# Reading a nanobody interface on the UPF0235 protein OA2633_10629

The target is OA2633_10629, a UPF0235 protein from Alphaproteobacteria. The site combines a helix near its C-terminus with neighboring strands and loops.

Target sequence: MKDGLRLFVRVQPRASRAGFDGARAGTDGRIRLAARVRAAPDKGAANTELCALTAKTLGVPKSTVSVIAGATQREKTLLVRSEESIQLLDAVTALLHDPGS

Starting nanobody (VHH): QVQLQESGGGLVQAGGSLRLSCAASGGTSRIALMGWFRQAPGKEREFVAASWKIGGITYYADSVRGRFTISRDNAKNTVYLEMNSLKPEDTAVYYCAAIRRRSGSRTRGPSERFWGQGTQVTVSS

Co-folded model of the target and the binder:
């Protein structure tokens, strides 16, 4: 059975540029990665782009990233079905942190 | 060079609790993540929990979610792992890990990664 890393995100669809904007507090008080996707909020297109963006950013195959909660909501949970290695945690670290110190 | 010192391991009966600590010293200003991995005999080292400095963000392996709690004291550069409802399958050497972000003008590349010596946790039935 493969282990998976859960990432909590908040998605802004229809953005002019795709990317991540670090960690932000969500509506439930949980800290979430702020993500921008270019796709319209169509239930398939935004999720497909989000998974692809996440996979590219983390350096993992797209097939290892899926939406496991919040498929029709802005606040979503992603699962990364890759080994939770120190290398993957390093990539997540880069994703979460501001450029400064 | 970051040095990591674990403590708090031991022998405990199933259902019991333990608290592990890991103190970091030496060049700690850019430590962005501290966390725990574990390795049972004959198995690969596996992820347990991580705590990122930014936002107080934590992640847990599914096998420990709801039973283990990671916390950190940034003033002491220390991370803790509260382990409750322990099971025999939690038996392993627990390793502290840290990721330190590189400084300067680097834009990409792996951060520095550090490992502790490990502390034994044994859960008997």
């Amino acid at each position: 059975m493969k282990d998976g890393l859960r990432l909590f995100v908040r998605v802004q669809p229809r953005a002019s540029r795709a990317g991540f904007d670090g960690a932000r507090a969500g509506t439930d008080g949980r800290i979430r990665l702020a993500a921008r996707v270019r796709a319209a909020p169509d239930k398939g297109a935004a999720n497909t782009e989000l998974c692809a963006l996440t996979a590219k950013t983390l350096g993992v195959p797209k097939s290892t990233v899926s939406v496991i909660a919040g498929a029709t909501q802005r606040e979503k949970t992603l699962l990364v079905r890759s080994e939770e290695s120190i290398q993957l945690l390093d990539a997540v670290t880069a994703l979460l942190h501001d450029p400064g110190s | 060079q970051v040095q990591l010192q674990e403590s708090g391991g031991g022998l405990v009966q199933a259902g019991g609790s333990l608290r592990l600590s890991c103190a970091a010293s030496g060049g700690t200003s850019r430590i962005a993540l501290m966390g725990w991995f574990r390795q049972a005999p004959g198995k690969e080292r596996e992820f347990v929990a991580a705590s990122w400095k930014i936002g107080g963000i934590t992640y847990y392996a599914d096998s420990v979610r709801g039973r283990f709690t990671i916390s950190r004291d940034n003033a002491k550069n220390t991370v803790y792992l509260e382990m409750n409802s322990l099971k025999p399958e939690d038996t392993a050497v627990y390793y502290c890990a840290a990721i330190r972000r590189r400084s300067g003008s680097r834009t990409r590349g792996p951060s520095e990664r550090f490992w502790g010596q490990g502390t034994q946790v044994t859960v008997s039935s």

All structures here are computed, so every effect on binding is a prediction and not a measurement. Numbering runs sequentially along each chain, without an antibody scheme.

At the start, the binder's L33, F37, F47, W52 and I99 gather around L89 of the target helix, while its S111 and R113 engage the target's D90. Y59, in the binder's CDR2, lies against the target strand from L5 to F8.

## CDR2 and the edges of the site

I54->L + G55->A + R101->W is predicted to be neutral. The pose shifts, and binder position 54 moves from the target's L96 and H97 to A23 and I31, with A55 also meeting I31. W101 keeps arginine's contact with target H97 and adds L96 and a hydrogen bond to the T93 backbone. Contacts lost elsewhere may offset these additions, and the starting design stays.

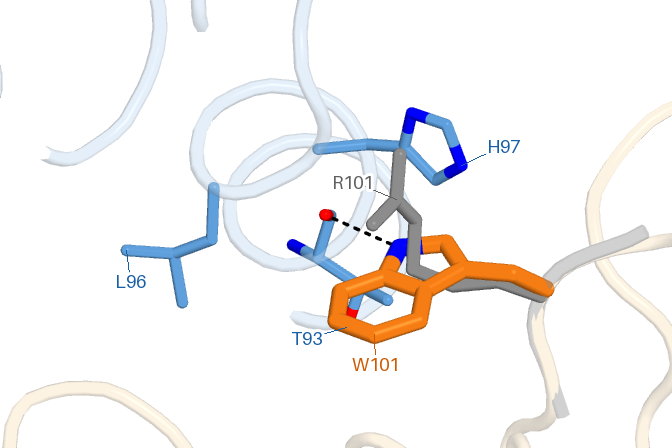
R101->W by target T93, L96 and H97, with the old binder laid onto the new pose (old side chain gray, new one orange, target residues blue). Each close-up shows one of several predicted models, with close polar atoms joined by dashes; a bond that most other predictions lack is treated as absent in the text.

L33->K + Y59->T + P110->A comes out far behind in the prediction. The variant cannot be placed reliably, so only the old contacts offer clues. Lysine would put a charge against the target's hydrophobic L89, and threonine would cover less of the strand than tyrosine. Binder P110 only grazes target D90 to begin with.

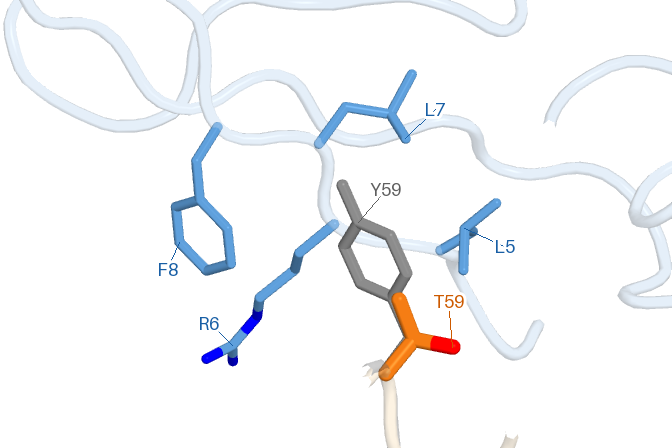
Y59->T by target L5, R6, L7 and F8, with the variant laid onto the earlier pose.

With I54->L + Y59->M + S111->G, predicted binding is about unchanged, and the swaps are not kept. L54 meets target I31 and L96, while M59 retains only L5 of the strand and reaches E84. G111 loses the side-chain hydrogen bond to target D90 but keeps the backbone one. In this combination, neither the tyrosine ring nor the serine hydroxyl appears essential.

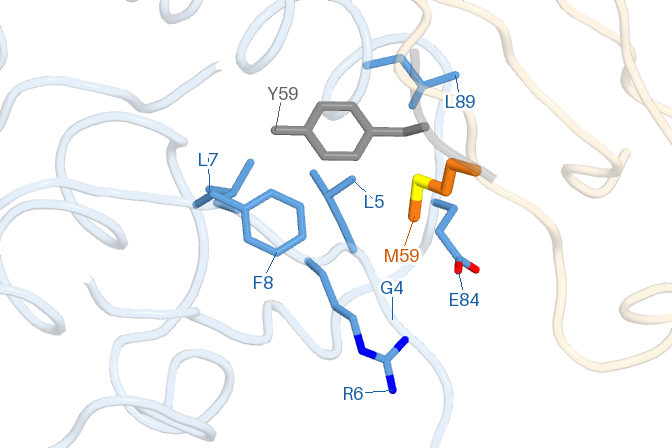
Y59->M with target G4 through F8, E84 and L89.

## Around target L89 and the nearby strand

L33->I alone gives a large predicted loss. The original leucine rests against target L89, whereas the variant yields no dependable model of the complex. Isoleucine has the same size and similar hydrophobicity but branches closer to the backbone, so shape probably matters here, either for the contact or for the conformation of CDR1.

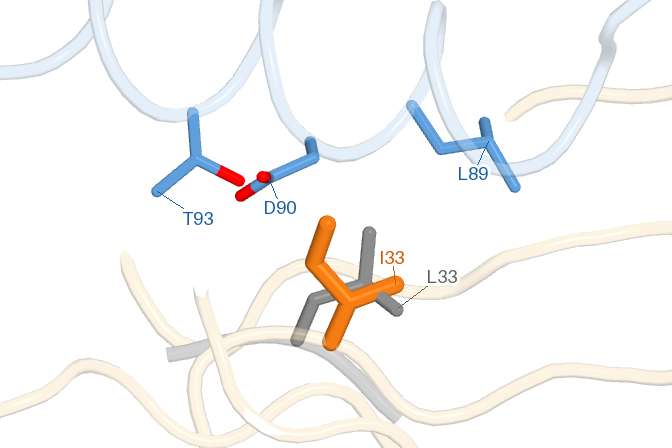
The binder's L33->I beside target L89, D90 and T93.

Y59->K + A97->R + R113->Q is predicted to impair binding severely. No trustworthy pose emerges, and all three swaps are suspects. K59 would bring a positive charge near target R6, R97 would add bulk and charge near target I86, and Q113 cannot retain the salt bridge to target D90.

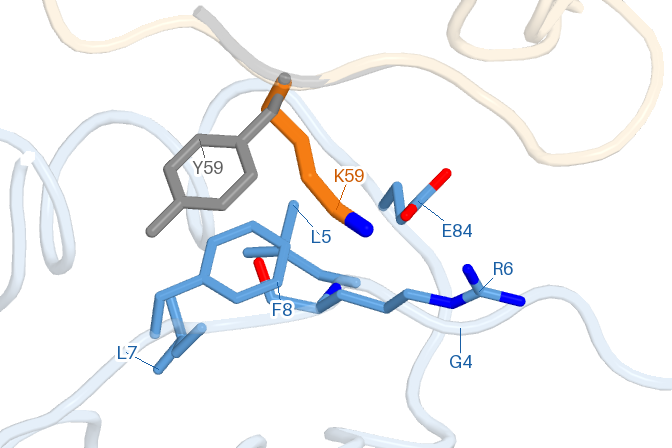
Y59->K near target G4 through F8 and E84, with the variant laid onto the earlier pose.

A32->S + Y59->R + I99->R is predicted to be strongly deleterious. Its placement is again uncertain. Binder A32 originally touches target H97, but the arginines seem likelier causes than the small change to serine. One would sit near target R6, and the other replaces a hydrophobic side chain nestled among target I86, L89, D90 and T93.

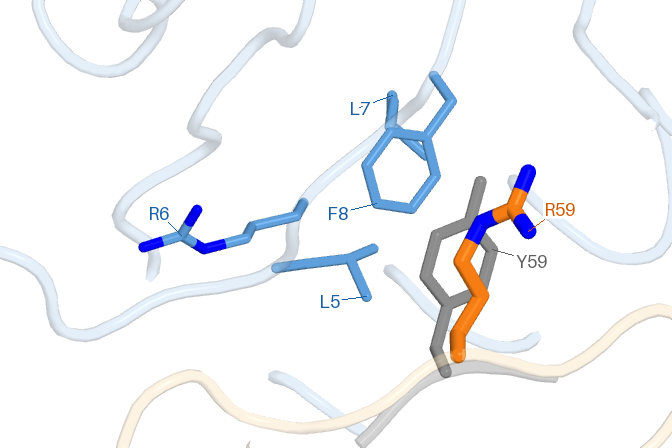
Y59->R alongside target L5, R6, L7 and F8.

## Along the target helix

W52->F + S103->G + G109->Y comes out level with the start in the prediction and is not carried forward. F52 covers the same target residues as tryptophan (L89, V92, T93 and L96) without the hydrogen bond to T93, suggesting that this bond is dispensable here. Binder positions 103 and 109 make no consistent contact before or after.

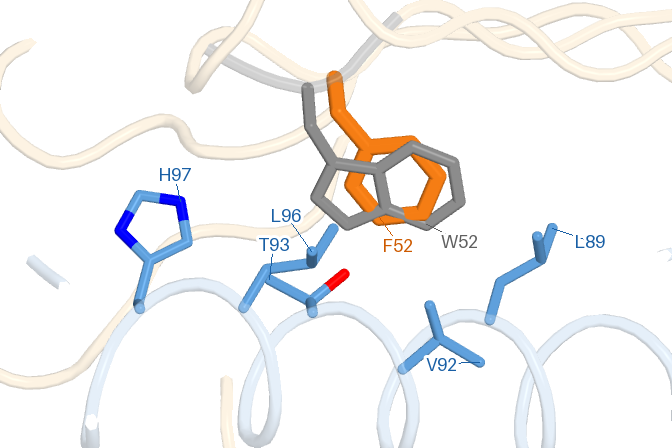
W52->F against target L89, V92, T93, L96 and H97.

For W52->Y + I57->F + S111->N, the result is a predicted loss. Y52 hydrogen bonds to the target backbone at L89 and T93, F57 adds target A23 and R32 to the existing I31 and L96 contacts, and N111 stays bonded to target D90. These contacts look favorable and do not explain the outcome.

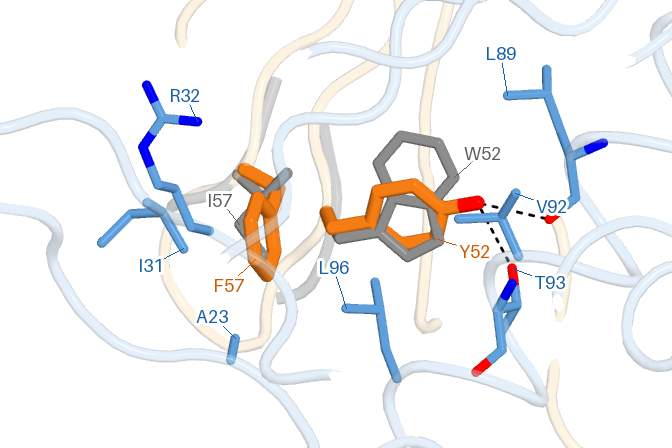
W52->Y + I57->F among target A23, I31, R32, L89, V92, T93 and L96.

S111->N by itself is predicted to improve binding, making this variant the best design so far. Like serine, asparagine bonds to target D90 through both backbone and side chain. The benefit may come from small adjustments elsewhere: binder A50, W52 and I54 pick up target L89, L5 and A23, respectively, although some other contacts lapse. This also points to W52->Y, I57->F or both as the previous variant's problem.

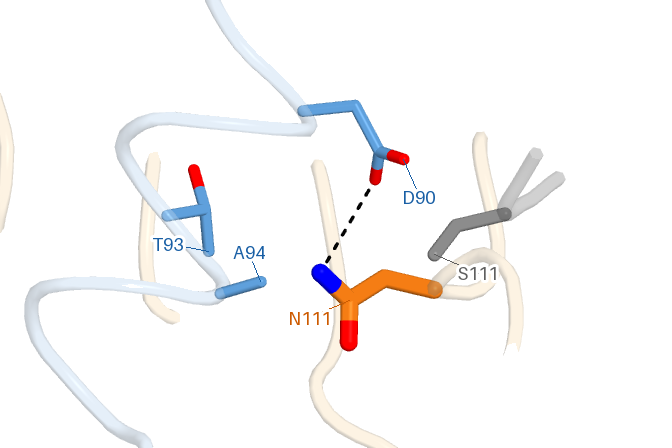
S111->N next to target D90, T93 and A94.

On the N111 background, W52->F + I99->V + P110->Y falls far behind in the prediction. The pose shifts, and the shorter V99 only skims target I86 and D90, losing L89 and T93. F52 gives up target L5 and the T93 hydrogen bond, while Y110 finds no lasting partner. Since F52 is tolerated in an earlier combination, valine is a plausible cause, though it is not tested alone.

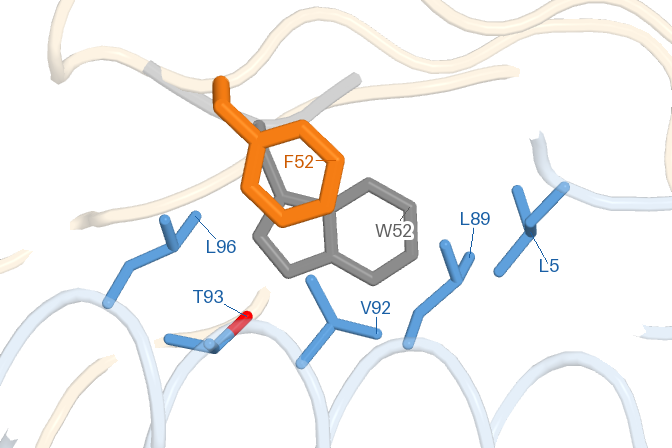
W52->F with target L5, L89, V92, T93 and L96.

Y59->F + I99->Y + T107->Y brings a large predicted loss. In the best design so far, Y59 touches target G4, L5, E84 and L89, but F59 keeps only L5. Y99 retains just L89 of the target helix, and Y107 stays out of steady contact. The binder also shifts and loses the hydrogen bond from W52 to target T93, perhaps because a ring fits poorly at position 99.

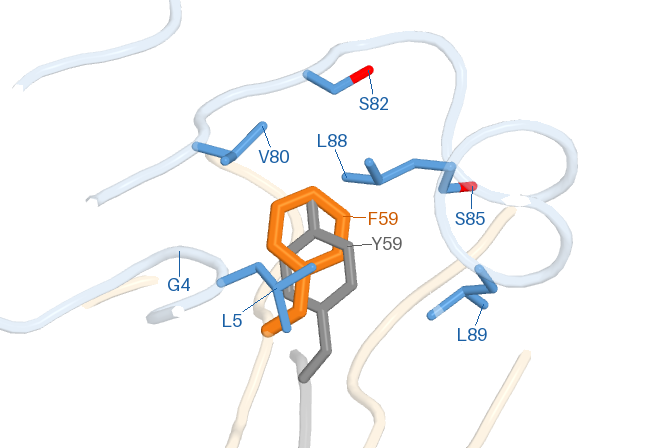
Y59->F amid target G4, L5, V80, S82, S85, L88 and L89.

## The target strands and the helix ends

G55->F + I57->W + Y59->D comes out ahead in the prediction, and all three swaps join N111 in the best design so far. In a shifted pose, F55 covers target A23, I31 and L96, where glycine hardly reaches I31. W57 extends beyond target L96 to L7, F8 and the target's own L33, and hydrogen bonds to the I31 backbone. D59 keeps target L5 and forms a salt bridge with R6 and a hydrogen bond to its backbone.

The chemistry looks complementary: tryptophan offers a broad hydrophobic face plus a hydrogen bond donor, and aspartate matches a positive charge. Their separate contributions, and that of F55, remain unknown.

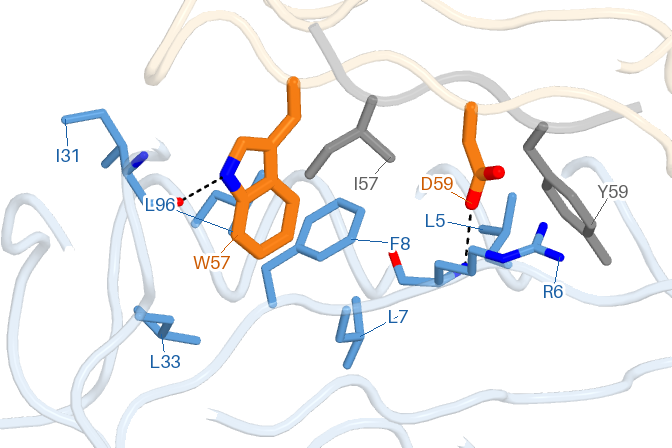
I57->W + Y59->D by target L5 through F8, I31, L33 and L96.

I54->L + F55->P + R113->L is predicted to be beneficial and is carried forward. L54 trades target H97 for A23 while keeping L96, and P55 gives up nearly all of phenylalanine's contacts. L113 stays on target I86 but loses the salt bridge to D90. Binder W57 now also rests against target I31. Proline may steady CDR2, or leucine may suit the hydrophobic I86, but the contacts alone do not account for the gain.

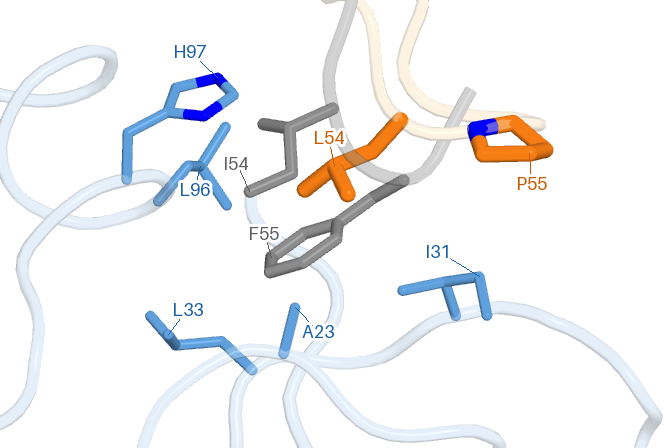
I54->L + F55->P near target A23, I31, L33, L96 and H97.

P55->F + R101->V + L113->R is predicted to impair binding sharply. The two reversions restore their earlier contacts, including the salt bridge to target D90, while W57 loses its packing against target I31. V101 still touches target H97 but lacks arginine's contact with A94 and its salt bridge to D98. Losing that charge pair may add to the cost of undoing two of the preceding swaps.

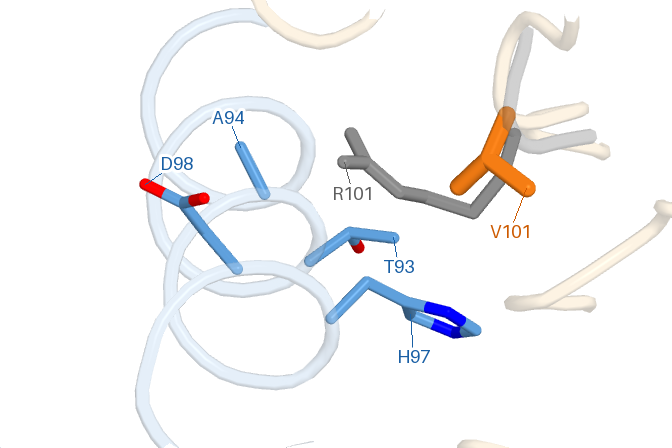
R101->V beside target T93, A94, H97 and D98.

G56->D + D59->G + I99->S is strongly deleterious in the prediction. Binder position 56 stays marginal to the interface, while G59 loses target R6 and scarcely reaches L5. S99 exchanges packing against target L89 and T93 for a hydrogen bond to D90, and binder N111 loses its backbone bond to that residue. Disturbing the strand and helix contacts together probably explains the result.

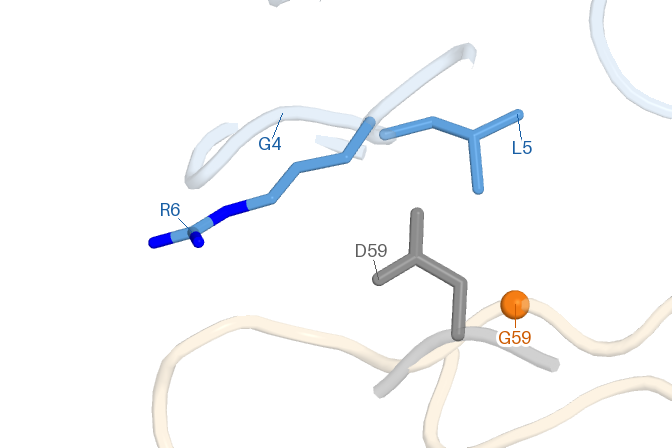
D59->G by target G4, L5 and R6.

The single reversion L54->I is predicted to be neutral, so leucine stays. Isoleucine keeps target L96 and touches I31 and H97 instead of A23. Either side chain seems adequate, which suggests that the earlier three-swap gain owes more to F55->P, R113->L or both.

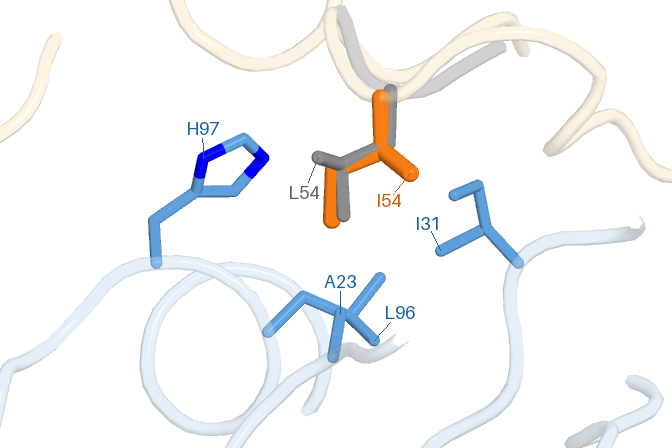
L54->I among target A23, I31, L96 and H97.

## What this target wants from a binder

The overall best design carries I54->L + G55->P + I57->W + Y59->D + S111->N + R113->L and comes out far ahead of the start in the prediction, with a confidently modeled interface.

Final sequence: QVQLQESGGGLVQAGGSLRLSCAASGGTSRIALMGWFRQAPGKEREFVAASWKLPGWTDYADSVRGRFTISRDNAKNTVYLEMNSLKPEDTAVYYCAAIRRRSGSRTRGPNELFWGQGTQVTVSS

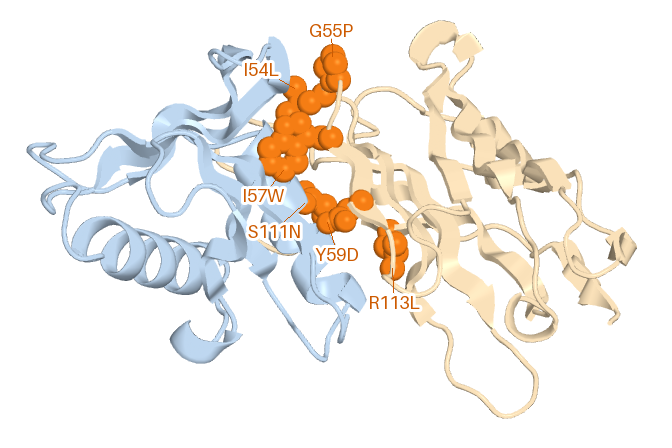
The whole final complex, with the target pale blue, the binder pale orange and side chains that differ from the start as orange spheres.

The predictions favor hydrophobic cover for the target helix at I86, L89, V92, T93 and L96. The binder supplies it through L33, I99, an aromatic residue at 52, L113, and framework residues F37, F47 and W115. At the polar edge, asparagine at binder position 111, facing target D90, is the only predicted gain isolated by a single swap. R101, paired with target D98, also looks worth keeping.

On the strand side, the favored combination has tryptophan at binder position 57 against target L7, F8 and I31, and aspartate at 59 by target R6. In the final model, D59 bonds to the R6 backbone while binder D62 supplies the salt bridge. Binder position 54 accepts leucine or isoleucine, and 55 needs little direct contact.

The predictions argue against replacing binder L33, even with isoleucine. They also disfavor every variant that replaces I99 or puts a positive charge at 59, although those swaps always come with others. Extra contacts alone are a poor guide, since variants can add hydrogen bonds or packing and still lose predicted binding.